User: What surface does this nanobody cover on its target, the red algal ribosomal protein bS6c?

Target: MNLNQYEIIYILKPDVTEAVNLELVNSYKSLLKKNGGQNIVVQHRGRRHLSYNISQYYDGIYVQVNYESNGSLVGIIEKSMRFNENILRYLTVKKS

Starting nanobody: EVQLVESGGGLVQAGGSLRLSCVASGIKIDDMAVAWYRQPPGNERDWVATITPFSISYADSVKGRFTVSRDNAKNTLYLQMNSLEPEDTATYYCWDAFDKIWGQGTLVTVSS

Predicted starting complex, target first:
Amino acid sequence: MNLNQYEIIYILKPDVTEAVNLELVNSYKSLLKKNGGQNIVVQHRGRRHLSYNISQYYDGIYVQVNYESNGSLVGIIEKSMRFNENILRYLTVKKS
Amino acid sequence: EVQLVESGGGLVQAGGSLRLSCVASGIKIDDMAVAWYRQPPGNERDWVATITPFSISYADSVKGRFTVSRDNAKNTLYLQMNSLEPEDTATYYCWDAFDKIWGQGTLVTVSS
């Protein structure tokens, strides 16, 4: 089975606490693993100024997640992120 | 509203070079995650390259020949294409991963 590499970047509201951030990371890692995601790597990219404000926010907390999957998982994880009130923006790009 | 406009396509001989541009409006490219895709005549759209704030990646078929870059002052992303081959003939599209918006495309024809 050929796996593709994907990269998620999601941006949290700047007032999200470290505890909530960690809970979200653990939740998304679990969702990815449950649905066949492999080689999951999370990198916290920290608070960054947004070049294009989102709603009323000019800053956001960036989290990068890399994983491998056969492709069907992108819709599942992005649906979960779309409904999370703490997430300002998210995207997935193909890496391989 | 966010718009992407590709340009720079044209006819070029095999072995030649061409630089494509993707000009963004309605969003600043500093935070953009953009992918380049290409659609050969009569075929499906193929992934070419991706640039994000944290990484750049390329399809195996273009590694070492194509380079993605950005110019924040001009709000423009570039695809530098070197050592072009006839199989690189396609309409090239940029795609904004945040807003899920495609550009209109620019045609590249590589003659032998």

Model: It covers a face of beta strands, where the target's Ile9, Ile11, Tyr62, Leu91 and Val93 lie among charged residues such as Glu7, Arg45 and Arg89. At the edges are a loop bearing Ser51 and Tyr52, a helix bearing Glu78, and the chain's tail. Numbering is sequential along each chain and follows no antibody scheme. All structures and effects here are computed predictions, with no binding measurements behind them.

User: With the starting nanobody as the baseline, what does Asp99Trp do?

Model: The modelled interaction hardly changes, so the baseline stays. In CDR3, Asp99 only grazes the target's Arg89, and tryptophan finds no lasting partner for its large ring.

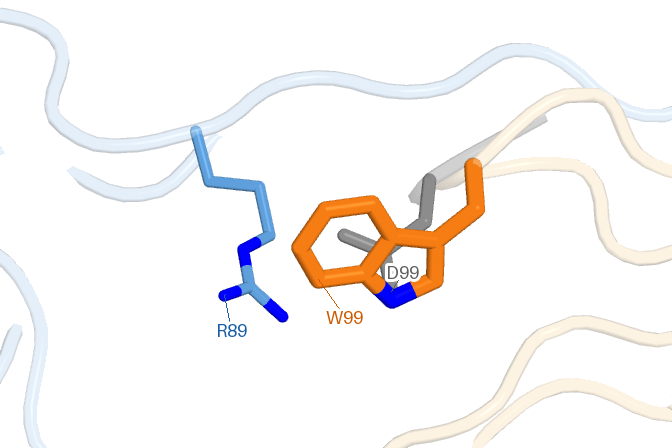
Asp99Trp near Arg89, with the old side chain gray, the new one orange and target residues blue. Dashes in these pictures mark polar contacts in a single prediction; the text follows the consensus of the predictions, so the two can differ.

User: What about Pro53Tyr/Phe54Leu?

Model: The modelled interaction gets weaker, and the mutant cannot be placed reliably. In the baseline's CDR2, Pro53 skims the target's Ile9 and Arg48, while Phe54 nestles against its Ile9, Arg45, Arg48, Tyr62 and Gln64. Leucine may fill that site less well, though the tyrosine could also be responsible.

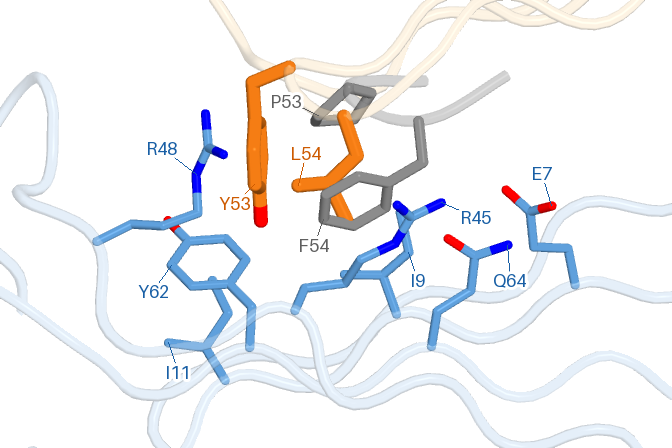
Pro53Tyr/Phe54Leu with the target's Ile9, Arg48 and Tyr62.

User: And Gly26Val/Phe54Asp?

Model: This pair leaves the modelled interaction much weaker, with no dependable pose. The backbone of CDR1's Gly26 hydrogen-bonds to the target's Tyr52, and valine could restrict its shape. Aspartate replaces Phe54's ring with a small charged group, probably a poor partner for the target's Ile9 despite the arginines nearby.

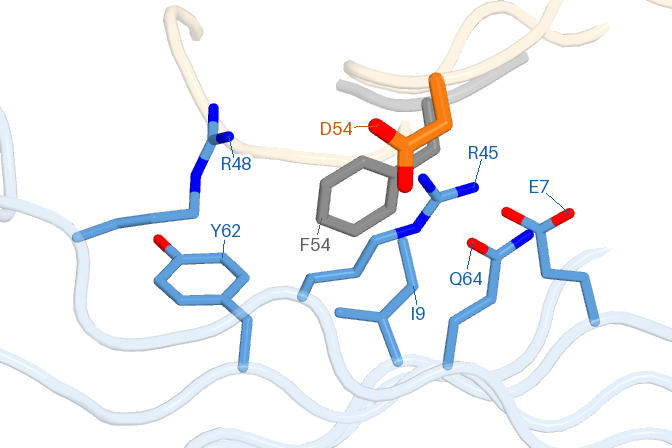
Phe54Asp laid onto the baseline pose, near the target's Ile9, Arg45 and Tyr62.

User: How does Lys28Gly/Asp31Leu fare?

Model: It weakens the modelled interaction and leaves the placement uncertain. Both original CDR1 residues rest against the target's Ser51, and Asp31 also hydrogen-bonds to its backbone. Leucine's side chain cannot make that bond and glycine offers little to pack with, so either could matter.

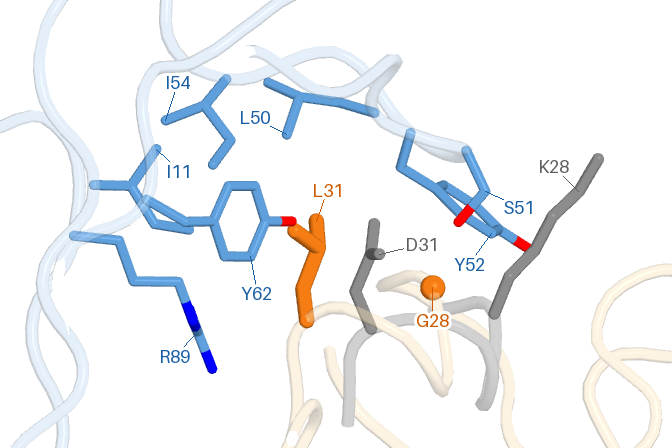
Lys28Gly/Asp31Leu beside the target's Ser51 and Tyr52.

User: What happens with Phe98Glu/Lys100Asn?

Model: The modelled interaction weakens sharply, and no reliable pose emerges. In CDR3, Phe98 lies against the target's Ile11, Arg89 and Leu91, while Lys100 forms a salt bridge with its Glu78. The mutant brings charge to a largely nonpolar patch and removes the bridge's positive half, though the two effects cannot be separated.

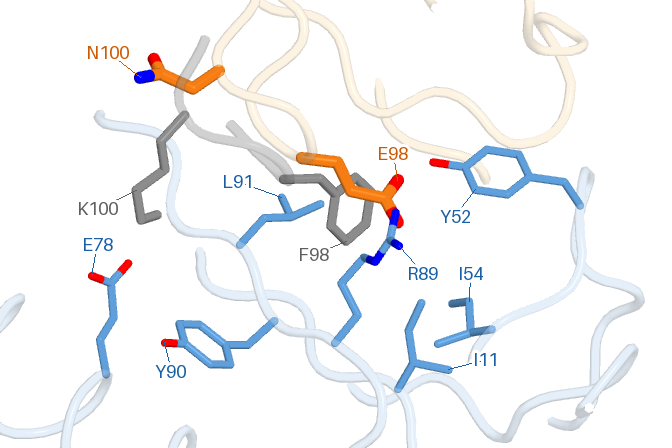
Phe98Glu/Lys100Asn with the target's Ile11, Glu78, Arg89 and Leu91.

User: What does Pro53Ile do?

Model: The modelled interaction gets much stronger, and this mutant becomes the baseline. Where proline only brushes the target's Ile9 and Arg48, isoleucine packs against its Tyr62, and the binder's Thr52 gains contact with the target's Val93. The branched nonpolar side chain seems to suit the tyrosine ring, and losing proline may also let CDR2 settle better.

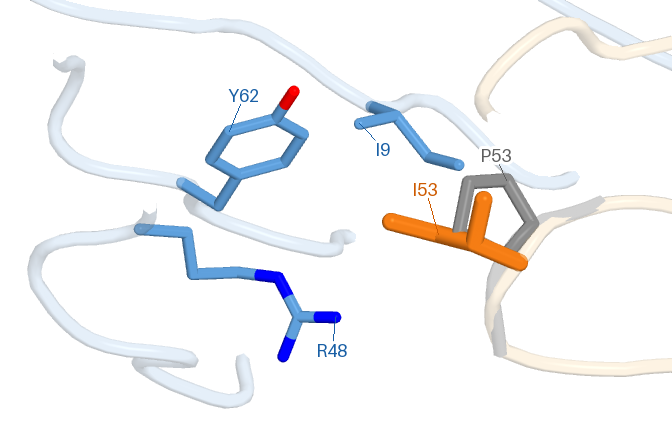
Pro53Ile among the target's Ile9, Arg48 and Tyr62.

User: Does Lys28Ser/Asp99Asn make a difference?

Model: The modelled interaction is about level, so the Pro53Ile baseline stays. Lysine and serine at binder position 28 both just skim the target's Ser51 and Tyr52, and neither residue at 99 holds a steady contact. Neither charge appears to contribute much here.

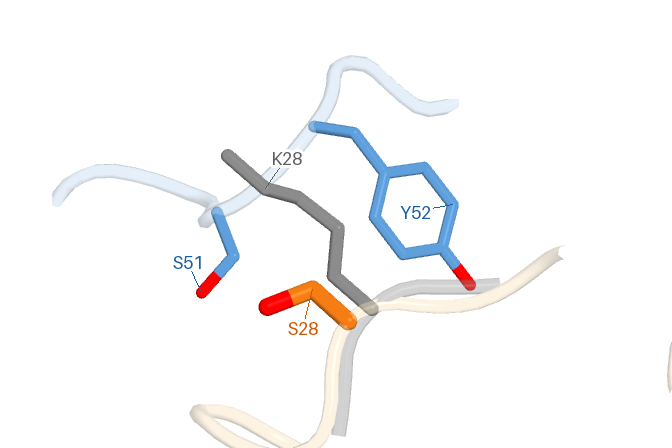
Lys28Ser near the target's Ser51 and Tyr52.

User: What about Asp31Gln/Phe54Asp?

Model: A far weaker modelled interaction results, without a trustworthy pose. The longer glutamine may fail to reproduce Asp31's hydrogen bonds to the target's Ser51, and Phe54 again loses its ring. Both mutants with Asp54 fall steeply, which casts suspicion on it without isolating it.

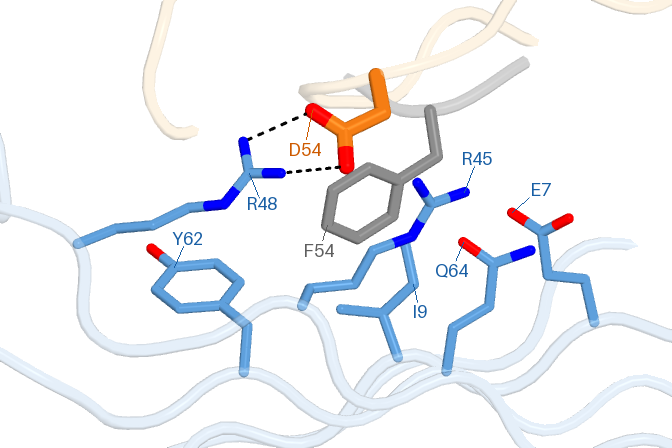
Phe54Asp with the target's Ile9, Arg45, Arg48 and Tyr62.

User: And Phe54Pro/Phe98Leu?

Model: The modelled interaction becomes much weaker, and the nanobody's position is unresolved. Two rings go at once: Phe54 from the site around the target's Ile9 and Tyr62, and Phe98 from beside its Arg89. Both replacements are nonpolar, so shape and size may matter as well as greasiness.

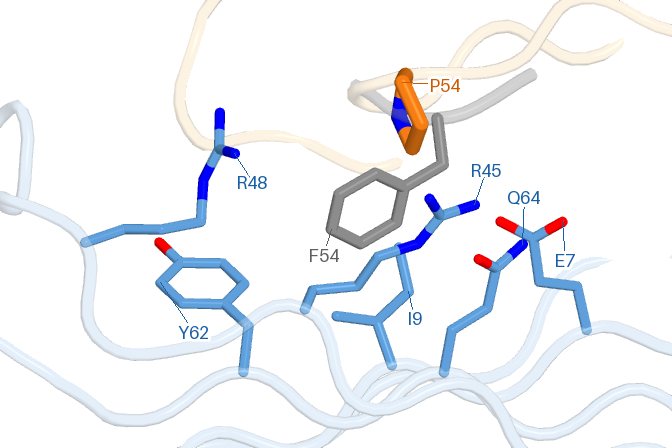
Phe54Pro laid onto the baseline pose, near the target's Ile9, Tyr62 and Gln64.

User: How does Thr50His/Thr52Leu turn out?

Model: It greatly weakens the modelled interaction. In CDR2, Thr50 hydrogen-bonds to the backbone of the target's Lys94, and Thr52 to its Glu7. The replacements still touch the target, including Val93, but both bonds disappear. Other contacts shift too, with the binder's Trp47 leaving the target's Ser96. Added bulk apparently cannot make up for the hydroxyl groups.

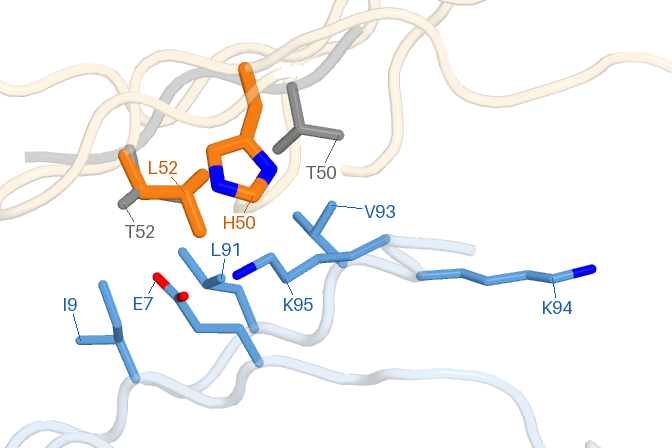
Thr50His/Thr52Leu with the target's Glu7, Val93 and Lys94.

User: What does Ser55Phe do?

Model: The modelled interaction gets far weaker, with no convincing placement. Ser55 in CDR2 hydrogen-bonds to the target's Glu7 and Lys95. Phenylalanine has no hydroxyl and is much larger, so it probably both loses those bonds and crowds a polar spot.

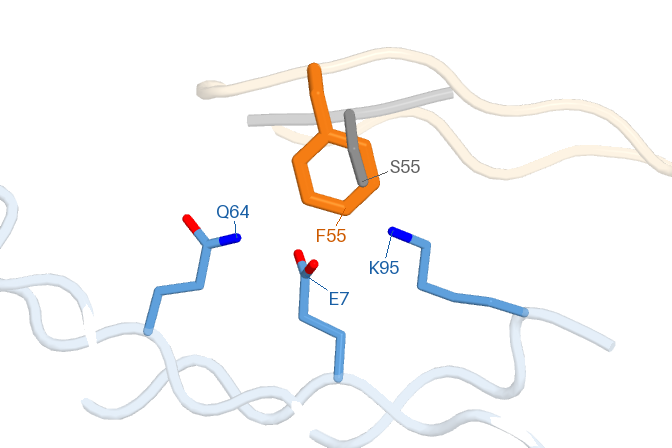
Ser55Phe among the target's Glu7, Gln64 and Lys95.

User: What about Ile29Val/Met32Leu?

Model: This gives a stronger modelled interaction, and both mutations join Pro53Ile in the baseline. Neither CDR1 position touches the target steadily before or after, so contacts do not explain the gain. An effect on the loop's own shape is possible.

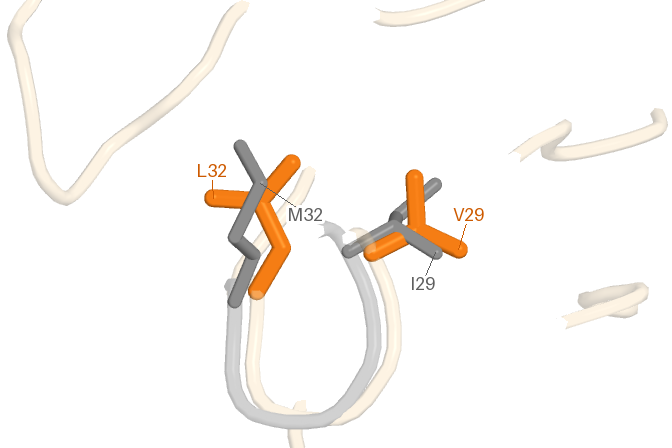
Ile29Val/Met32Leu, with no target residue close enough to draw.

User: And Lys28Thr?

Model: The modelled interaction gets weaker, so the baseline is kept. Lysine grazes the target's Ser51, and threonine grazes Ser51 and Tyr52. So small a difference offers no clear reason for the loss.

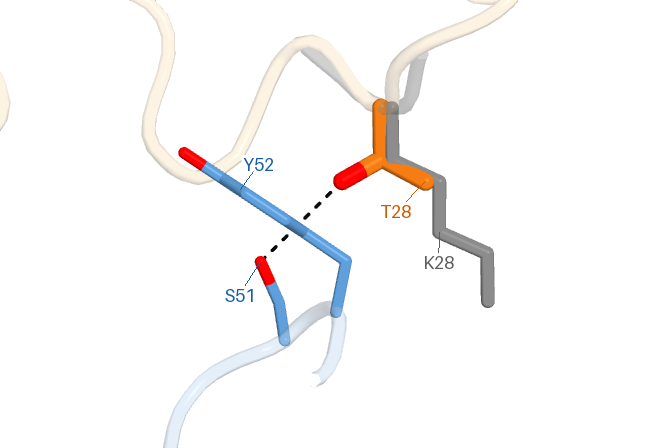
Lys28Thr beside the target's Ser51 and Tyr52.

User: How does Phe98Trp fare?

Model: The modelled interaction stays much the same, and the mutation is not adopted. Phenylalanine contacts the target's Arg89 and Leu91, and tryptophan also reaches Ile9, Ile11 and Tyr90. Meanwhile, the binder's Thr52 trades packing against the target's Val93 for packing against Glu7. The larger ring fits, but wider contact brings no clear gain.

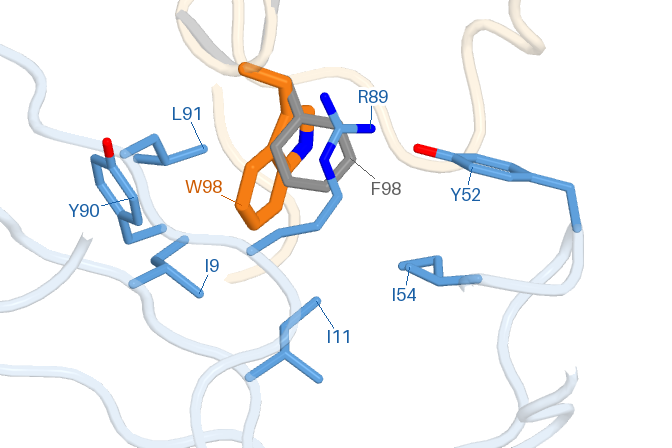
Phe98Trp with the target's Ile9, Ile11, Arg89, Tyr90 and Leu91.

User: What happens with Thr50Val/Phe54His?

Model: The modelled interaction weakens drastically, and the pose becomes uncertain. Valine matches Thr50's shape but lacks a hydroxyl to bond with the target's Lys94 backbone. Histidine keeps a ring at binder position 54, but a smaller, more polar one for the site by the target's Ile9 and Tyr62. Either could be costly.

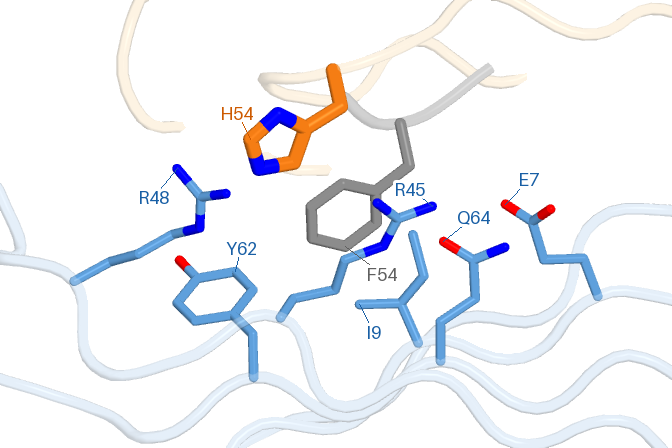
Phe54His near the target's Ile9, Arg45, Tyr62 and Gln64.

User: What about Ala97Leu?

Model: It makes the modelled interaction much weaker. Ala97 in CDR3 sits against the target's Leu91, yet the larger leucine hardly reaches it. The binder's Ala33 also loses that leucine, and its framework Trp47 loses the target's Lys94 and Ser96. Despite new contacts elsewhere, the extra bulk seems to push the nanobody out of position.

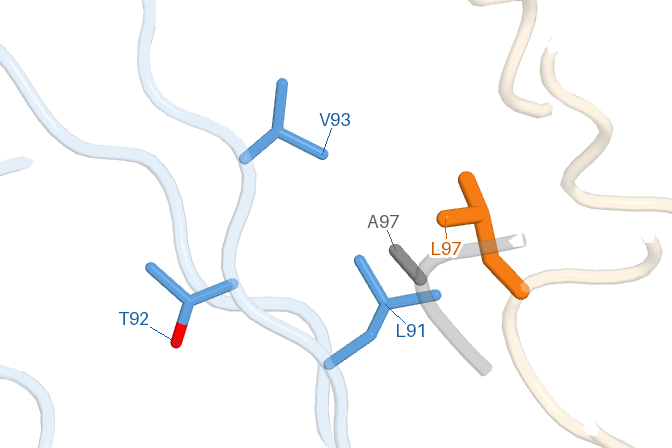
Ala97Leu beside the target's Leu91, Thr92 and Val93.

User: And Lys28Thr/Phe98Trp?

Model: Together they make the modelled interaction stronger, and both enter the baseline. Trp98 again spreads across the target's Ile9, Ile11, Arg89, Tyr90 and Leu91, but Thr28 now hydrogen-bonds to that arginine, and the binder's Val29 packs against it. The binder's Asp30 takes over Asp31's bonds to the target's Ser51. Neither mutation helps this same background alone, which suggests that CDR1's rearrangement needs both.

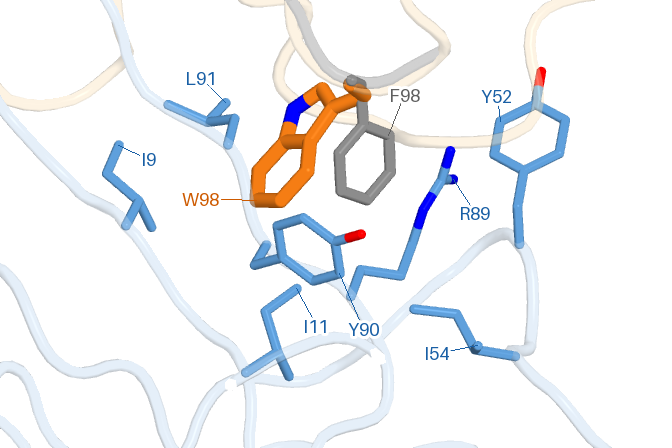
Phe98Trp from the double mutant, with the target's Ile11, Arg89, Tyr90 and Leu91.

User: What does Thr50Pro do?

Model: The modelled interaction gets much weaker. Proline retains contact with the target's Val93 but loses the hydrogen bond to its Lys94 backbone. Farther away, the binder's Thr28 and Val29 lose the target's Arg89. The missing bond is a likely cause, and proline may also distort the binder's backbone.

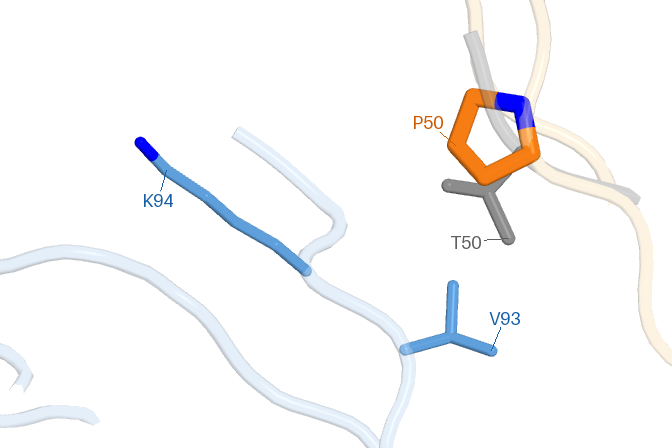
Thr50Pro next to the target's Val93 and Lys94.

User: How about Thr28Val/Ile53Phe?

Model: The outcome is a far weaker modelled interaction. Val28 cannot reproduce threonine's hydrogen bond to the target's Arg89 and lies against Ser51 instead. Phe53 gives up isoleucine's packing against the target's Tyr62 and finds no steady replacement. Both losses plausibly contribute.

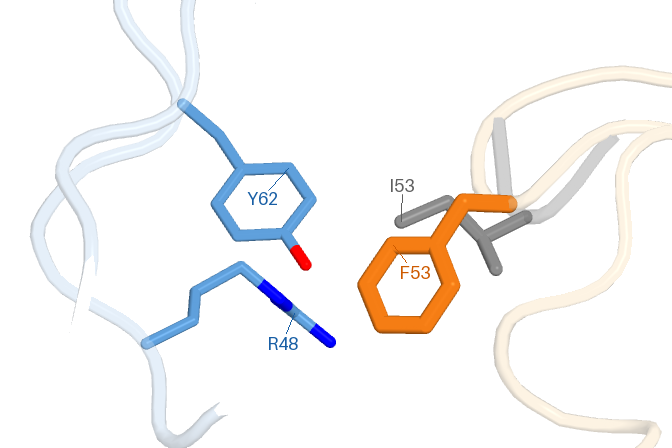
Ile53Phe near the target's Arg48 and Tyr62.

User: Which design comes out best overall?

Model: It is the one carrying Lys28Thr/Ile29Val/Met32Leu/Pro53Ile/Phe98Trp. Its modelled interaction is much stronger than the starting nanobody's, and its interface is confidently predicted.

Final nanobody: EVQLVESGGGLVQAGGSLRLSCVASGITVDDLAVAWYRQPPGNERDWVATITIFSISYADSVKGRFTVSRDNAKNTLYLQMNSLEPEDTATYYCWDAWDKIWGQGTLVTVSS

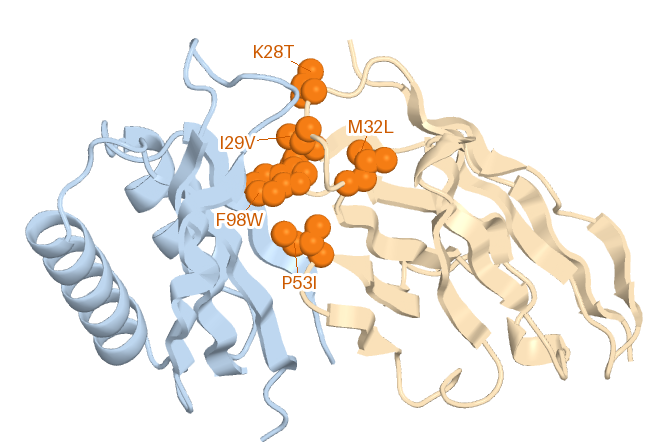
The final complex, with the target pale blue, the binder pale orange and side chains that differ from the start as orange spheres.

User: What does this target want from a binder?

Model: The predictions favor fitted nonpolar packing on the strands, bordered by small hydrogen-bonding residues. In CDR2, that means Ile53 against the target's Tyr62 and Phe54 by its Ile9, Arg45, Tyr62 and Gln64, although Phe54 is only ever replaced alongside another mutation. The hydroxyls of Thr50, Thr52 and Ser55 suit the target's Lys94 backbone, Glu7 and Lys95, while framework Trp47 covers its tail.

In CDR3, they favor a small residue at 97 against the target's Leu91 and an aromatic ring at 98, ideally tryptophan paired with Thr28, which bonds to the target's Arg89. The best design also keeps CDR1's Val29 and Leu32, with Asp30 bonding to the target's Ser51. Lys100 forms a salt bridge with the target's Glu78, and Asp99 with its Arg89, though position 99 tolerates change in earlier baselines.

The changes to avoid, by these predictions, are bulk at binder positions 55 and 97, loss of the CDR2 hydroxyls, and probably aromatic rings at 53 or small or charged replacements at 54 and 98.